A phenylalanine on a helix of the target, a DUF952 domain-containing protein from an Actinomycetes bacterium, offered a broad aromatic surface at the binding site. Beside it ran a stretch of nonpolar side chains leading to a pair of histidines. The starting design, a 67-residue minibinder, laid its first helix along this surface, while its second helix reached the phenylalanine and the backbone nearby.

Target sequence: MAVVLHLMPAAAWSALADGEPITNASLDTEGFIHCTDEPRVMLLVANAFYTSLPGAFIVARVDTDRLTSRCVWEAPAHISDTGQALAPQFPHVYGPIDRVAVIGTQAMVRDETGAFVGYESVAK

Starting binder sequence: MSKKELEELLEMQFAYYMMAALEFQISKFLQAIEQTDDPDELEKIEKKYNKALKELRKRKKKYLEEQ

This is the structural model for those sequences.
């Protein structure tokens, strides 16, 4: 069992109907949803593009054994040439993420500048 | 829809378009930091990564201005 992580606005997560899968625009443009498998890498993603967006963000924890879509670890697109065999790989989900595959969510912590600095405790 | 709400939607859409480029920069950063424990080298690697991010964010500005 592998667990992968998907970053999304908390409001988007809350807006999903019961049983509604996670989708986003990358399915239409690339054919897959971007994920990562390390919390520290997810912080890099959040801080790269999302600090200027208001509101809360969550990380959905996805059990890949429960997905109906393929999950493939592959090197980033546009890595030129033979470098792809040596590059760190990212999990890509080729289709919607089944709601039943989301085994938990964790809110991200932001500071006053909007920077992402960690994750809330899951004690509850 | 307000102008602020439209800008937020476009910014999210840009993030989805550029995720492949971000993965590339993160992959390069992770590879580089694994090859050294030298604090001076780590600082150079971080600066290079931050410069690459600055260029990607510049593309975001341009994208938003063109919408």
């Amino acid at each position: 069992m592998a667990v992968v992580l998907h970053l999304m606005p908390a409001a988007a997560w809350s807006a999903l109907a019961d049983g509604e899968p996670i989708t986003n625009a990358s399915l239409d443009t690339e054919g897959f949803i971007h994920c990562t498998d390390e919390p520290r890498v997810m912080l890099l993603v959040a801080n790269a593009f999302y600090t200027s967006l208001p509101g809360a963000f969550i990380v959905a924890r996805v059990d890949t054994d429960r997905l109906t879509s393929r999950c493939v670890w592959e090197a980033p697109a546009h890595i030129s040439d033979t470098g792809q065999a040596l590059a760190p790989q990212f999990p890509h989900v080729y289709g919607p993420i089944d709601r039943v595959a989301v085994i938990g969510t964790q809110a991200m912590v932001r500071d006053e500048t909007g920077a992402f600095v960690g994750y809330e405790s899951v004690a509850k | 829809m307000s102008k602020k709400e439209l800008e937020e939607l476009l910014e999210m859409q840009f993030a989805y378009y550029m995720m492949a480029a971000l993965e590339f920069q993160i992959s390069k950063f992770l590879q580089a930091i694994e090859q050294t424990d030298d604090p001076d080298e780590l600082e150079k690697i971080e600066k290079k990564y931050n410069k690459a991010l600055k260029e990607l964010r510049k593309r975001k500005k341009k994208y938003l201005e063109e919408q």

All structures and binding effects here were model predictions, and experiments might show something different. Each design was built from the best design so far and compared with it. Residues belong to the binder unless marked as the target's.

## Design 1: M19K

M19, on the first helix, rested against target H34 and V45. Changing it to lysine sharply reduced predicted binding, and the starting design was kept. K19 still touched target H34 and hydrogen-bonded to target Y50, but lost target V45, and E23, F29 and R57 also lost packing. The new bond probably could not repay the cost of placing a charge in a largely nonpolar spot.

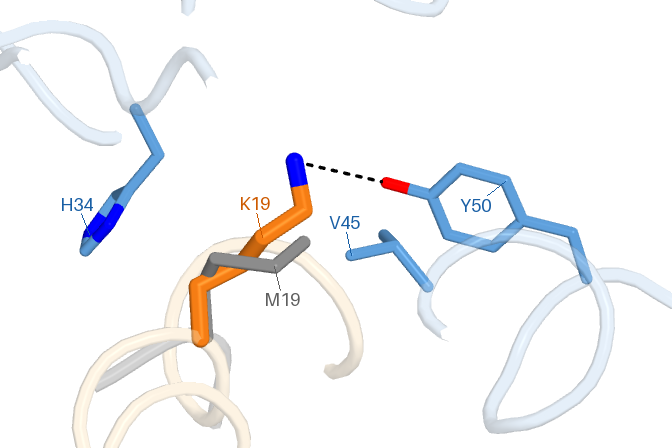
M19K near target H34, V45 and Y50, with the old side chain in gray, the new one in orange and target residues in blue. The close-ups each come from a single predicted structure, whose polar contacts are dashed; the discussion ignores those that don't recur across predictions.

## Design 2: Y16E

Y16 lay against target N24 and A25. With glutamate there, predicted binding improved, and this became the best design so far. E16 kept both contacts and added a hydrogen bond to the backbone of target A25, while F24 gained packing on target H78. A carboxylate can accept a bond from an exposed backbone NH, which may have suited this polar spot better than a ring did.

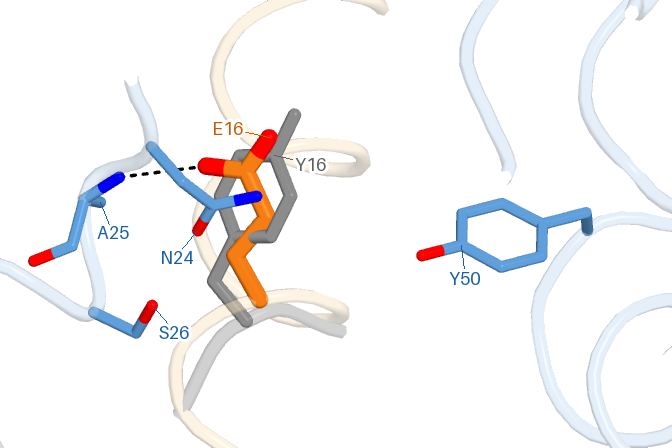
Y16E with target N24, A25, S26 and Y50.

## Design 3: M19H

M19, which now touched target Y50 as well as H34 and V45, was changed to histidine. The design was inferior by the score and was dropped. H19 contacted only target H34. E16 gained a hydrogen bond to target Y50, but K60 lost its bond to target S52. A shorter, polar ring seemed unable to span the surface that methionine covered.

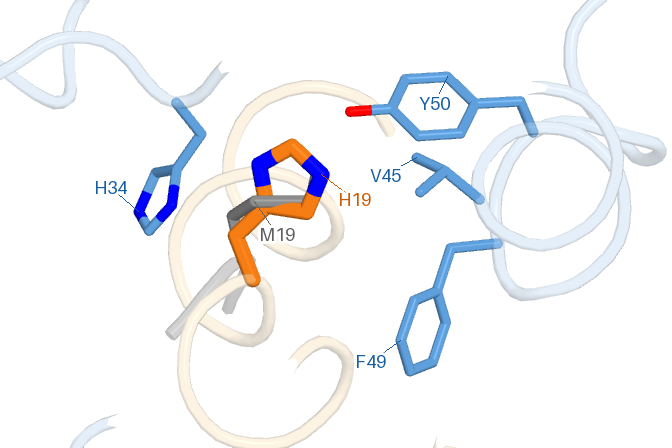
M19H beside target H34, V45, F49 and Y50.

## Design 4: M12Y

Tyrosine replaced M12, which nestled among target P9, Y50, L53 and F57. Predicted binding was reduced, so methionine stayed. Y12 hydrogen-bonded to target H6 and the backbone of target L7 and packed on target M8, P9 and Y50, but left target L53 and F57. K60 switched from target S52 to the backbone of target F49. The added polar bonds were apparently worth less than the original nonpolar fit.

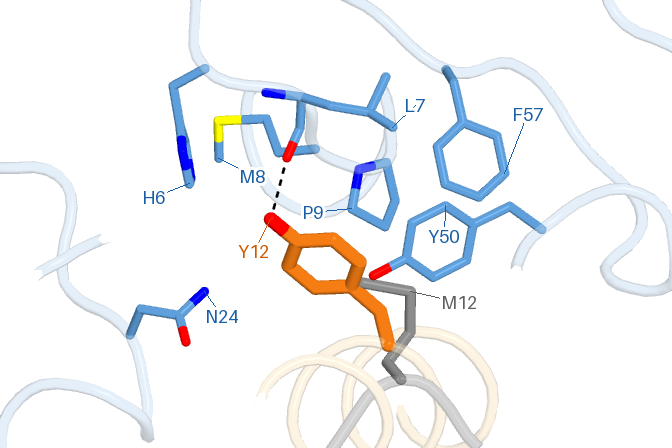
M12Y among target H6, L7, M8, P9, N24, Y50 and F57.

## Design 5: Y17E

Y17 leaned on target T29. Substituting glutamate left predicted binding essentially unchanged, and the substitution was not kept. E17 had no lasting contact with the target, which suggested that the tyrosine's contact had contributed little.

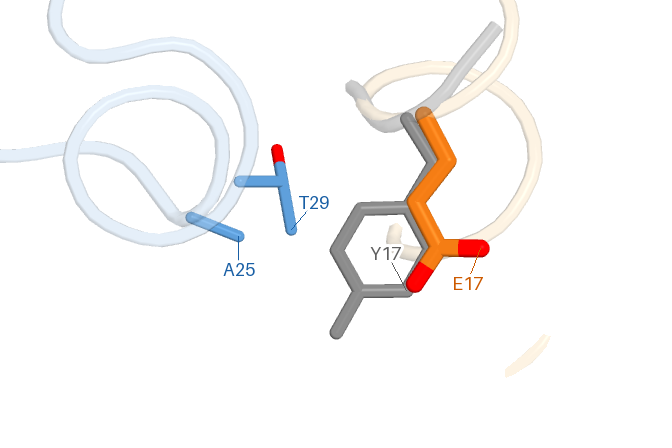
Y17E near target A25 and T29.

## Design 6: E11Q and L56E

E11 hydrogen-bonded to target S52 and touched target L53, while L56, on the second helix, rested on target F49. Changing them to glutamine and glutamate gave a design far inferior by the score, and it was discarded. Q11 made no persistent contact. E56 stayed on target F49, joined by R57, but E8 lost target L53 and K60 lost target S52. Either a loosened hold near the serine or a charge against the aromatic ring could have been responsible.

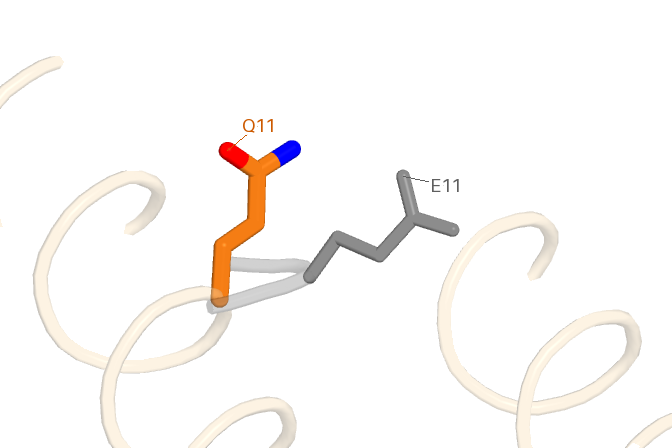
E11Q, with the old binder laid onto the new pose and no target residue close enough to draw.

## Design 7: K60T

K60 reached from the second helix to hydrogen-bond with target S52. Threonine in its place greatly reduced predicted binding and was not adopted. T60 made no steady contact, E11 lost its hold on target S52 and L53, and A15 came off target Y50. Threonine was probably too short to bridge the gap, and the neighboring interface seemed to loosen as a result.

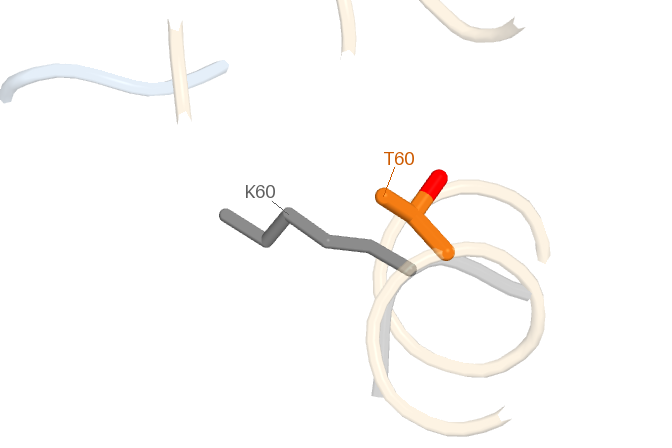
K60T, with the old binder superposed on the new pose and no target residue near enough to show.

## Design 8: I26M and Y49L

I26 sat against target L44, V45 and F90, whereas Y49, on the second helix, only grazed target L44. With methionine and leucine at these positions, predicted binding fell steeply, and neither was kept. The binder could not be placed reliably, so its contacts were unknown. A disturbed fit at 26 was plausible, but the loss of the tyrosine could also have mattered.

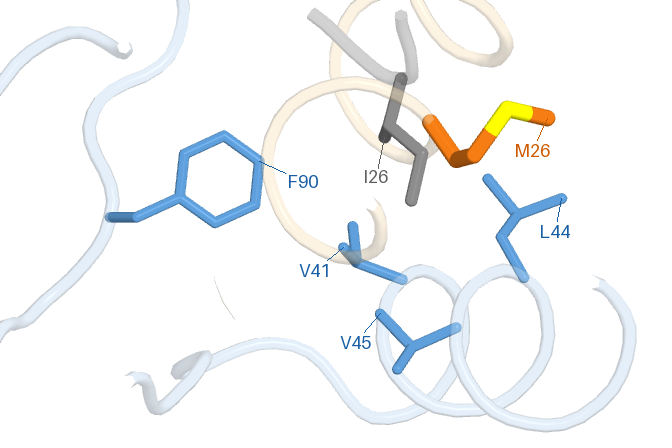
I26M, with the variant laid onto the earlier design's pose, near target V41, L44, V45 and F90.

## Design 9: E8R and M19F

Arginine replaced E8, which touched target L53 and P54, and phenylalanine replaced M19, which lay against target H34, V45 and Y50. By the score the pair was far inferior, and it was set aside. R8 found no stable partner, and F19 kept target H34 and V45 but lost target Y50. M12 also lost target F57, and K60 its bond to target S52. A rigid ring may have fitted poorly at 19, though its effect could not be separated from the charge reversal at 8.

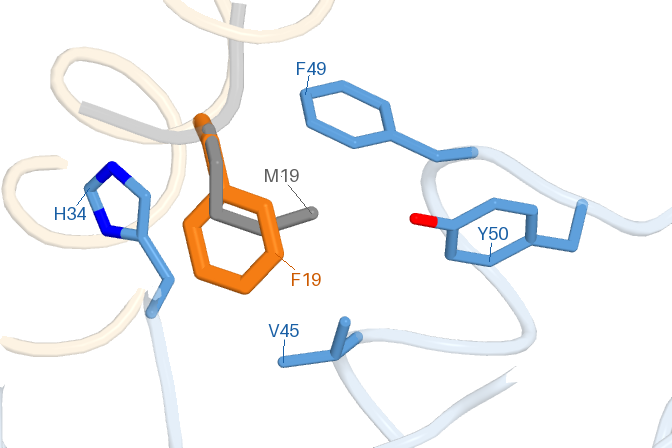
M19F with target H34, V45, F49 and Y50.

## Design 10: L56I

L56, in contact with target F49, was changed to its isomer isoleucine. Predicted binding was strongly reduced, and leucine remained. No dependable pose emerged to explain so large an effect. Isoleucine branches closer to the backbone, which may have spoiled the fit against the ring or between the binder's helices.

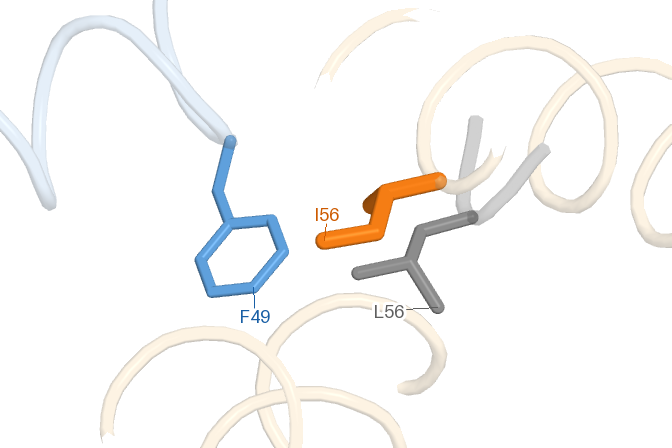
L56I next to target F49.

## Design 11: I26Q

Glutamine took the place of I26 against target L44, V45 and F90. This design scored as far inferior and was dropped. Its position on the target was uncertain, but an amide would probably have lacked hydrogen-bond partners among these nonpolar side chains.

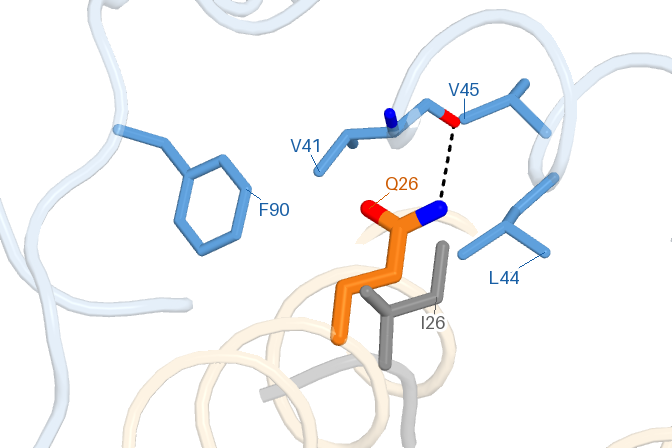
I26Q among target V41, L44, V45 and F90.

## Design 12: Q31V

Q31, late in the first helix, touched target A87 in the best design so far. Predicted binding was about the same with valine, so glutamine stayed. V31 touched target P88 instead, apparently trading one minor loop contact for another.

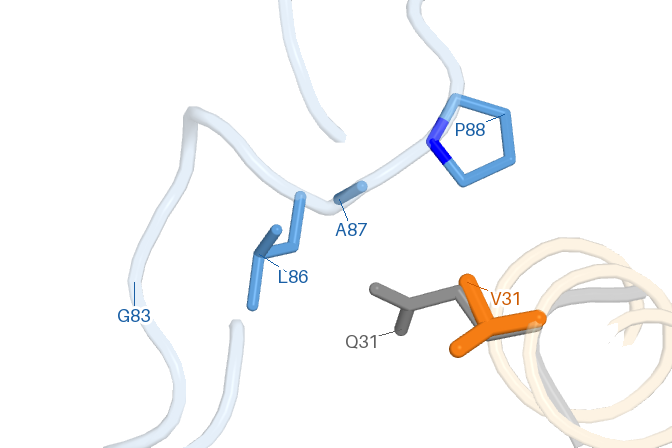
Q31V near target G83, L86, A87 and P88.

## Design 13: M19V

M19, spanning target H34, V45 and Y50, was shortened to valine. A large reduction in predicted binding followed, and methionine was retained. The binder had no trustworthy placement. Together with the lysine and histidine results, this suggested that the position needed both length and nonpolar character, with flexibility perhaps helping too.

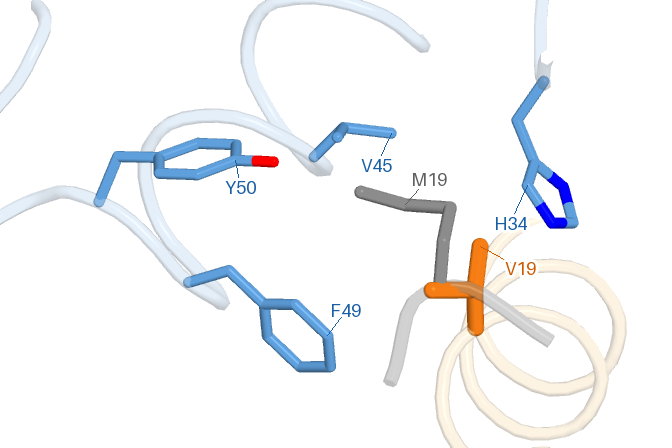
M19V beside target H34, V45, F49 and Y50.

## Design 14: E23F and K60Y

E23 hydrogen-bonded to target H34 and H92 and also packed on target P76 and F90, while K60 bonded to target S52. Substituting phenylalanine and tyrosine produced a design far inferior by the score, which was not pursued. The complex could not be modelled with confidence. Phenylalanine cannot replace a carboxylate's bonds to histidines, but position 60 had already proved sensitive, so neither substitution could be blamed alone.

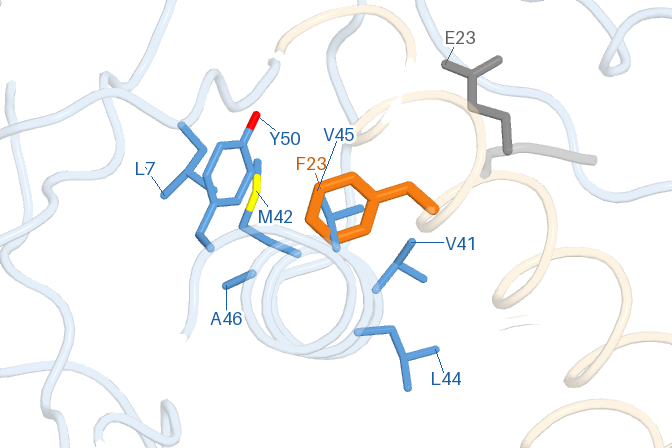
E23F, with the variant laid onto the earlier design's pose, shown with target L7, V41, M42, L44, V45, A46 and Y50.

## Design 15: R57V

R57 hydrogen-bonded to the backbone of target N47 and A48 and lay against that alanine. Valine there reduced predicted binding severely, so arginine stayed. The pose became unreliable. Valine has neither arginine's reach nor its donor groups, so a tether from the second helix to the target's backbone carbonyls was probably lost.

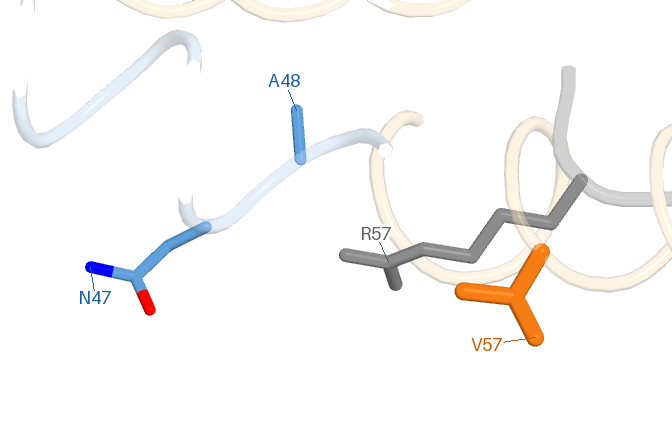
R57V, with the variant placed on the earlier design's pose, near target N47 and A48.

## Design 16: F24V and L30I

F24 touched target H78 and I79, and L30 touched target P88. With valine and isoleucine in their places, predicted binding held roughly level, and the pair was not carried forward. V24 contacted target P76 instead, I30 stayed on target P88, and M12 lost target F57. These loops seemed tolerant of different nonpolar shapes, although opposing effects might have cancelled.

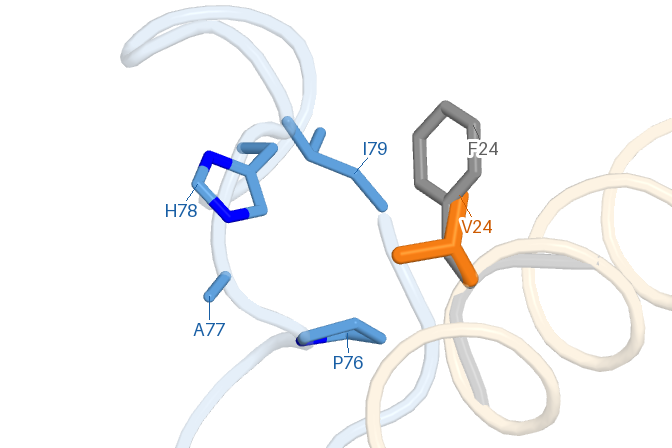
F24V with target P76, A77, H78 and I79.

## Design 17: A15N

A15, which sat against target F49 and Y50, was changed to asparagine. The design was superior by the score and became the best design so far. N15 kept both contacts and hydrogen-bonded to the backbone of target F49. K60 moved from target S52 to that backbone too, while E16 gained a bond to target Y50 and S27 one to the backbone of target P88. The small amide probably helped by reaching a carbonyl without displacing the existing packing.

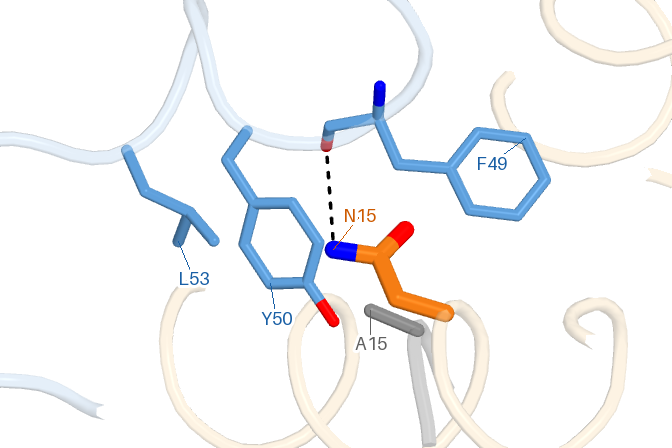
A15N near target F49, Y50 and L53.

## Design 18: F14W and K60R

F14 had no consistent target contact, and K60 now bonded to the backbone of target F49. Tryptophan and arginine together improved predicted binding, and both were carried forward. W14 packed on target F49, and R60 bonded to both that residue's backbone and target S52. E16 traded its bond to target Y50 for one to the backbone of target A25. The larger ring and arginine's multiple donors could each have helped, but neither was tested alone.

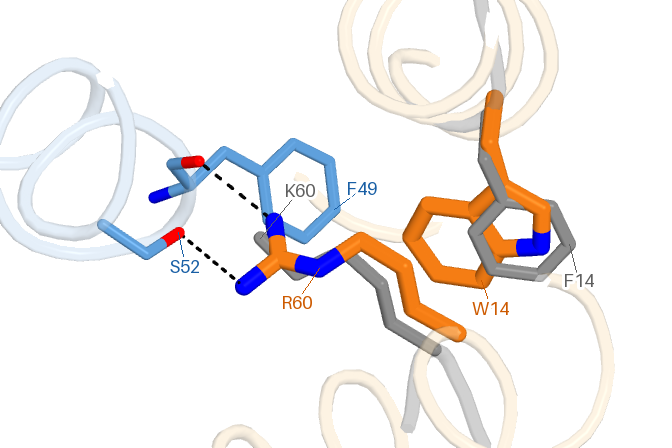
K60R and F14W with target F49 and S52.

## Design 19: E11M

Methionine replaced E11, which bonded to target S52 and touched target L53. There was no appreciable change in predicted binding, and glutamate was kept. M11 still packed on target L53 but made no hydrogen bond. R60 also lost its bond to target S52, and E16 its bond to target N24. The bonds to the serine thus seemed dispensable in this setting, perhaps offset by nonpolar packing.

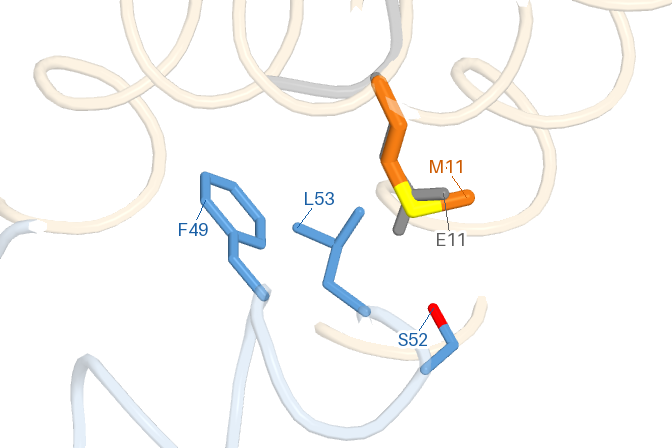
E11M near target F49, S52 and L53.

## The final design

Design 18 was the best overall, carrying F14W, A15N, Y16E and K60R. It was far superior to the starting design by the score, and its interface was predicted with confidence.

Final binder sequence: MSKKELEELLEMQWNEYMMAALEFQISKFLQAIEQTDDPDELEKIEKKYNKALKELRKRRKKYLEEQ

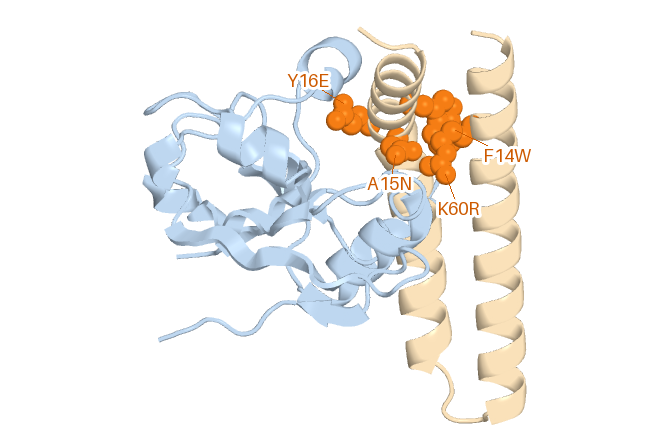
The whole final complex, with the target in pale blue, the binder in pale orange and side chains that differ from the start as orange spheres.

## What the predictions favored

The predictions favored a nonpolar core along the first helix, with flexible methionines at 12 and 19 and isoleucine at 26 against target L44, V45 and F90. Target F49 was surrounded by M18, L22, L56 and W14, the last introduced only together with R60. E23 paired with target H34 and H92, though it was never changed alone.

Around this core, they favored side chains able to bond to the target's backbone: glutamate at 16 for target A25, asparagine at 15 for target F49, and long basic residues at 57 and 60 for target N47 to F49. Positions 11, 17, 24, 30 and 31 appeared more forgiving.

The changes to avoid were polar residues at 19 or 26, a short side chain at 19, 57 or 60, tyrosine at 12 and isoleucine at 56. New hydrogen bonds accompanied better predicted binding when the existing packing survived, but not when they came at its expense.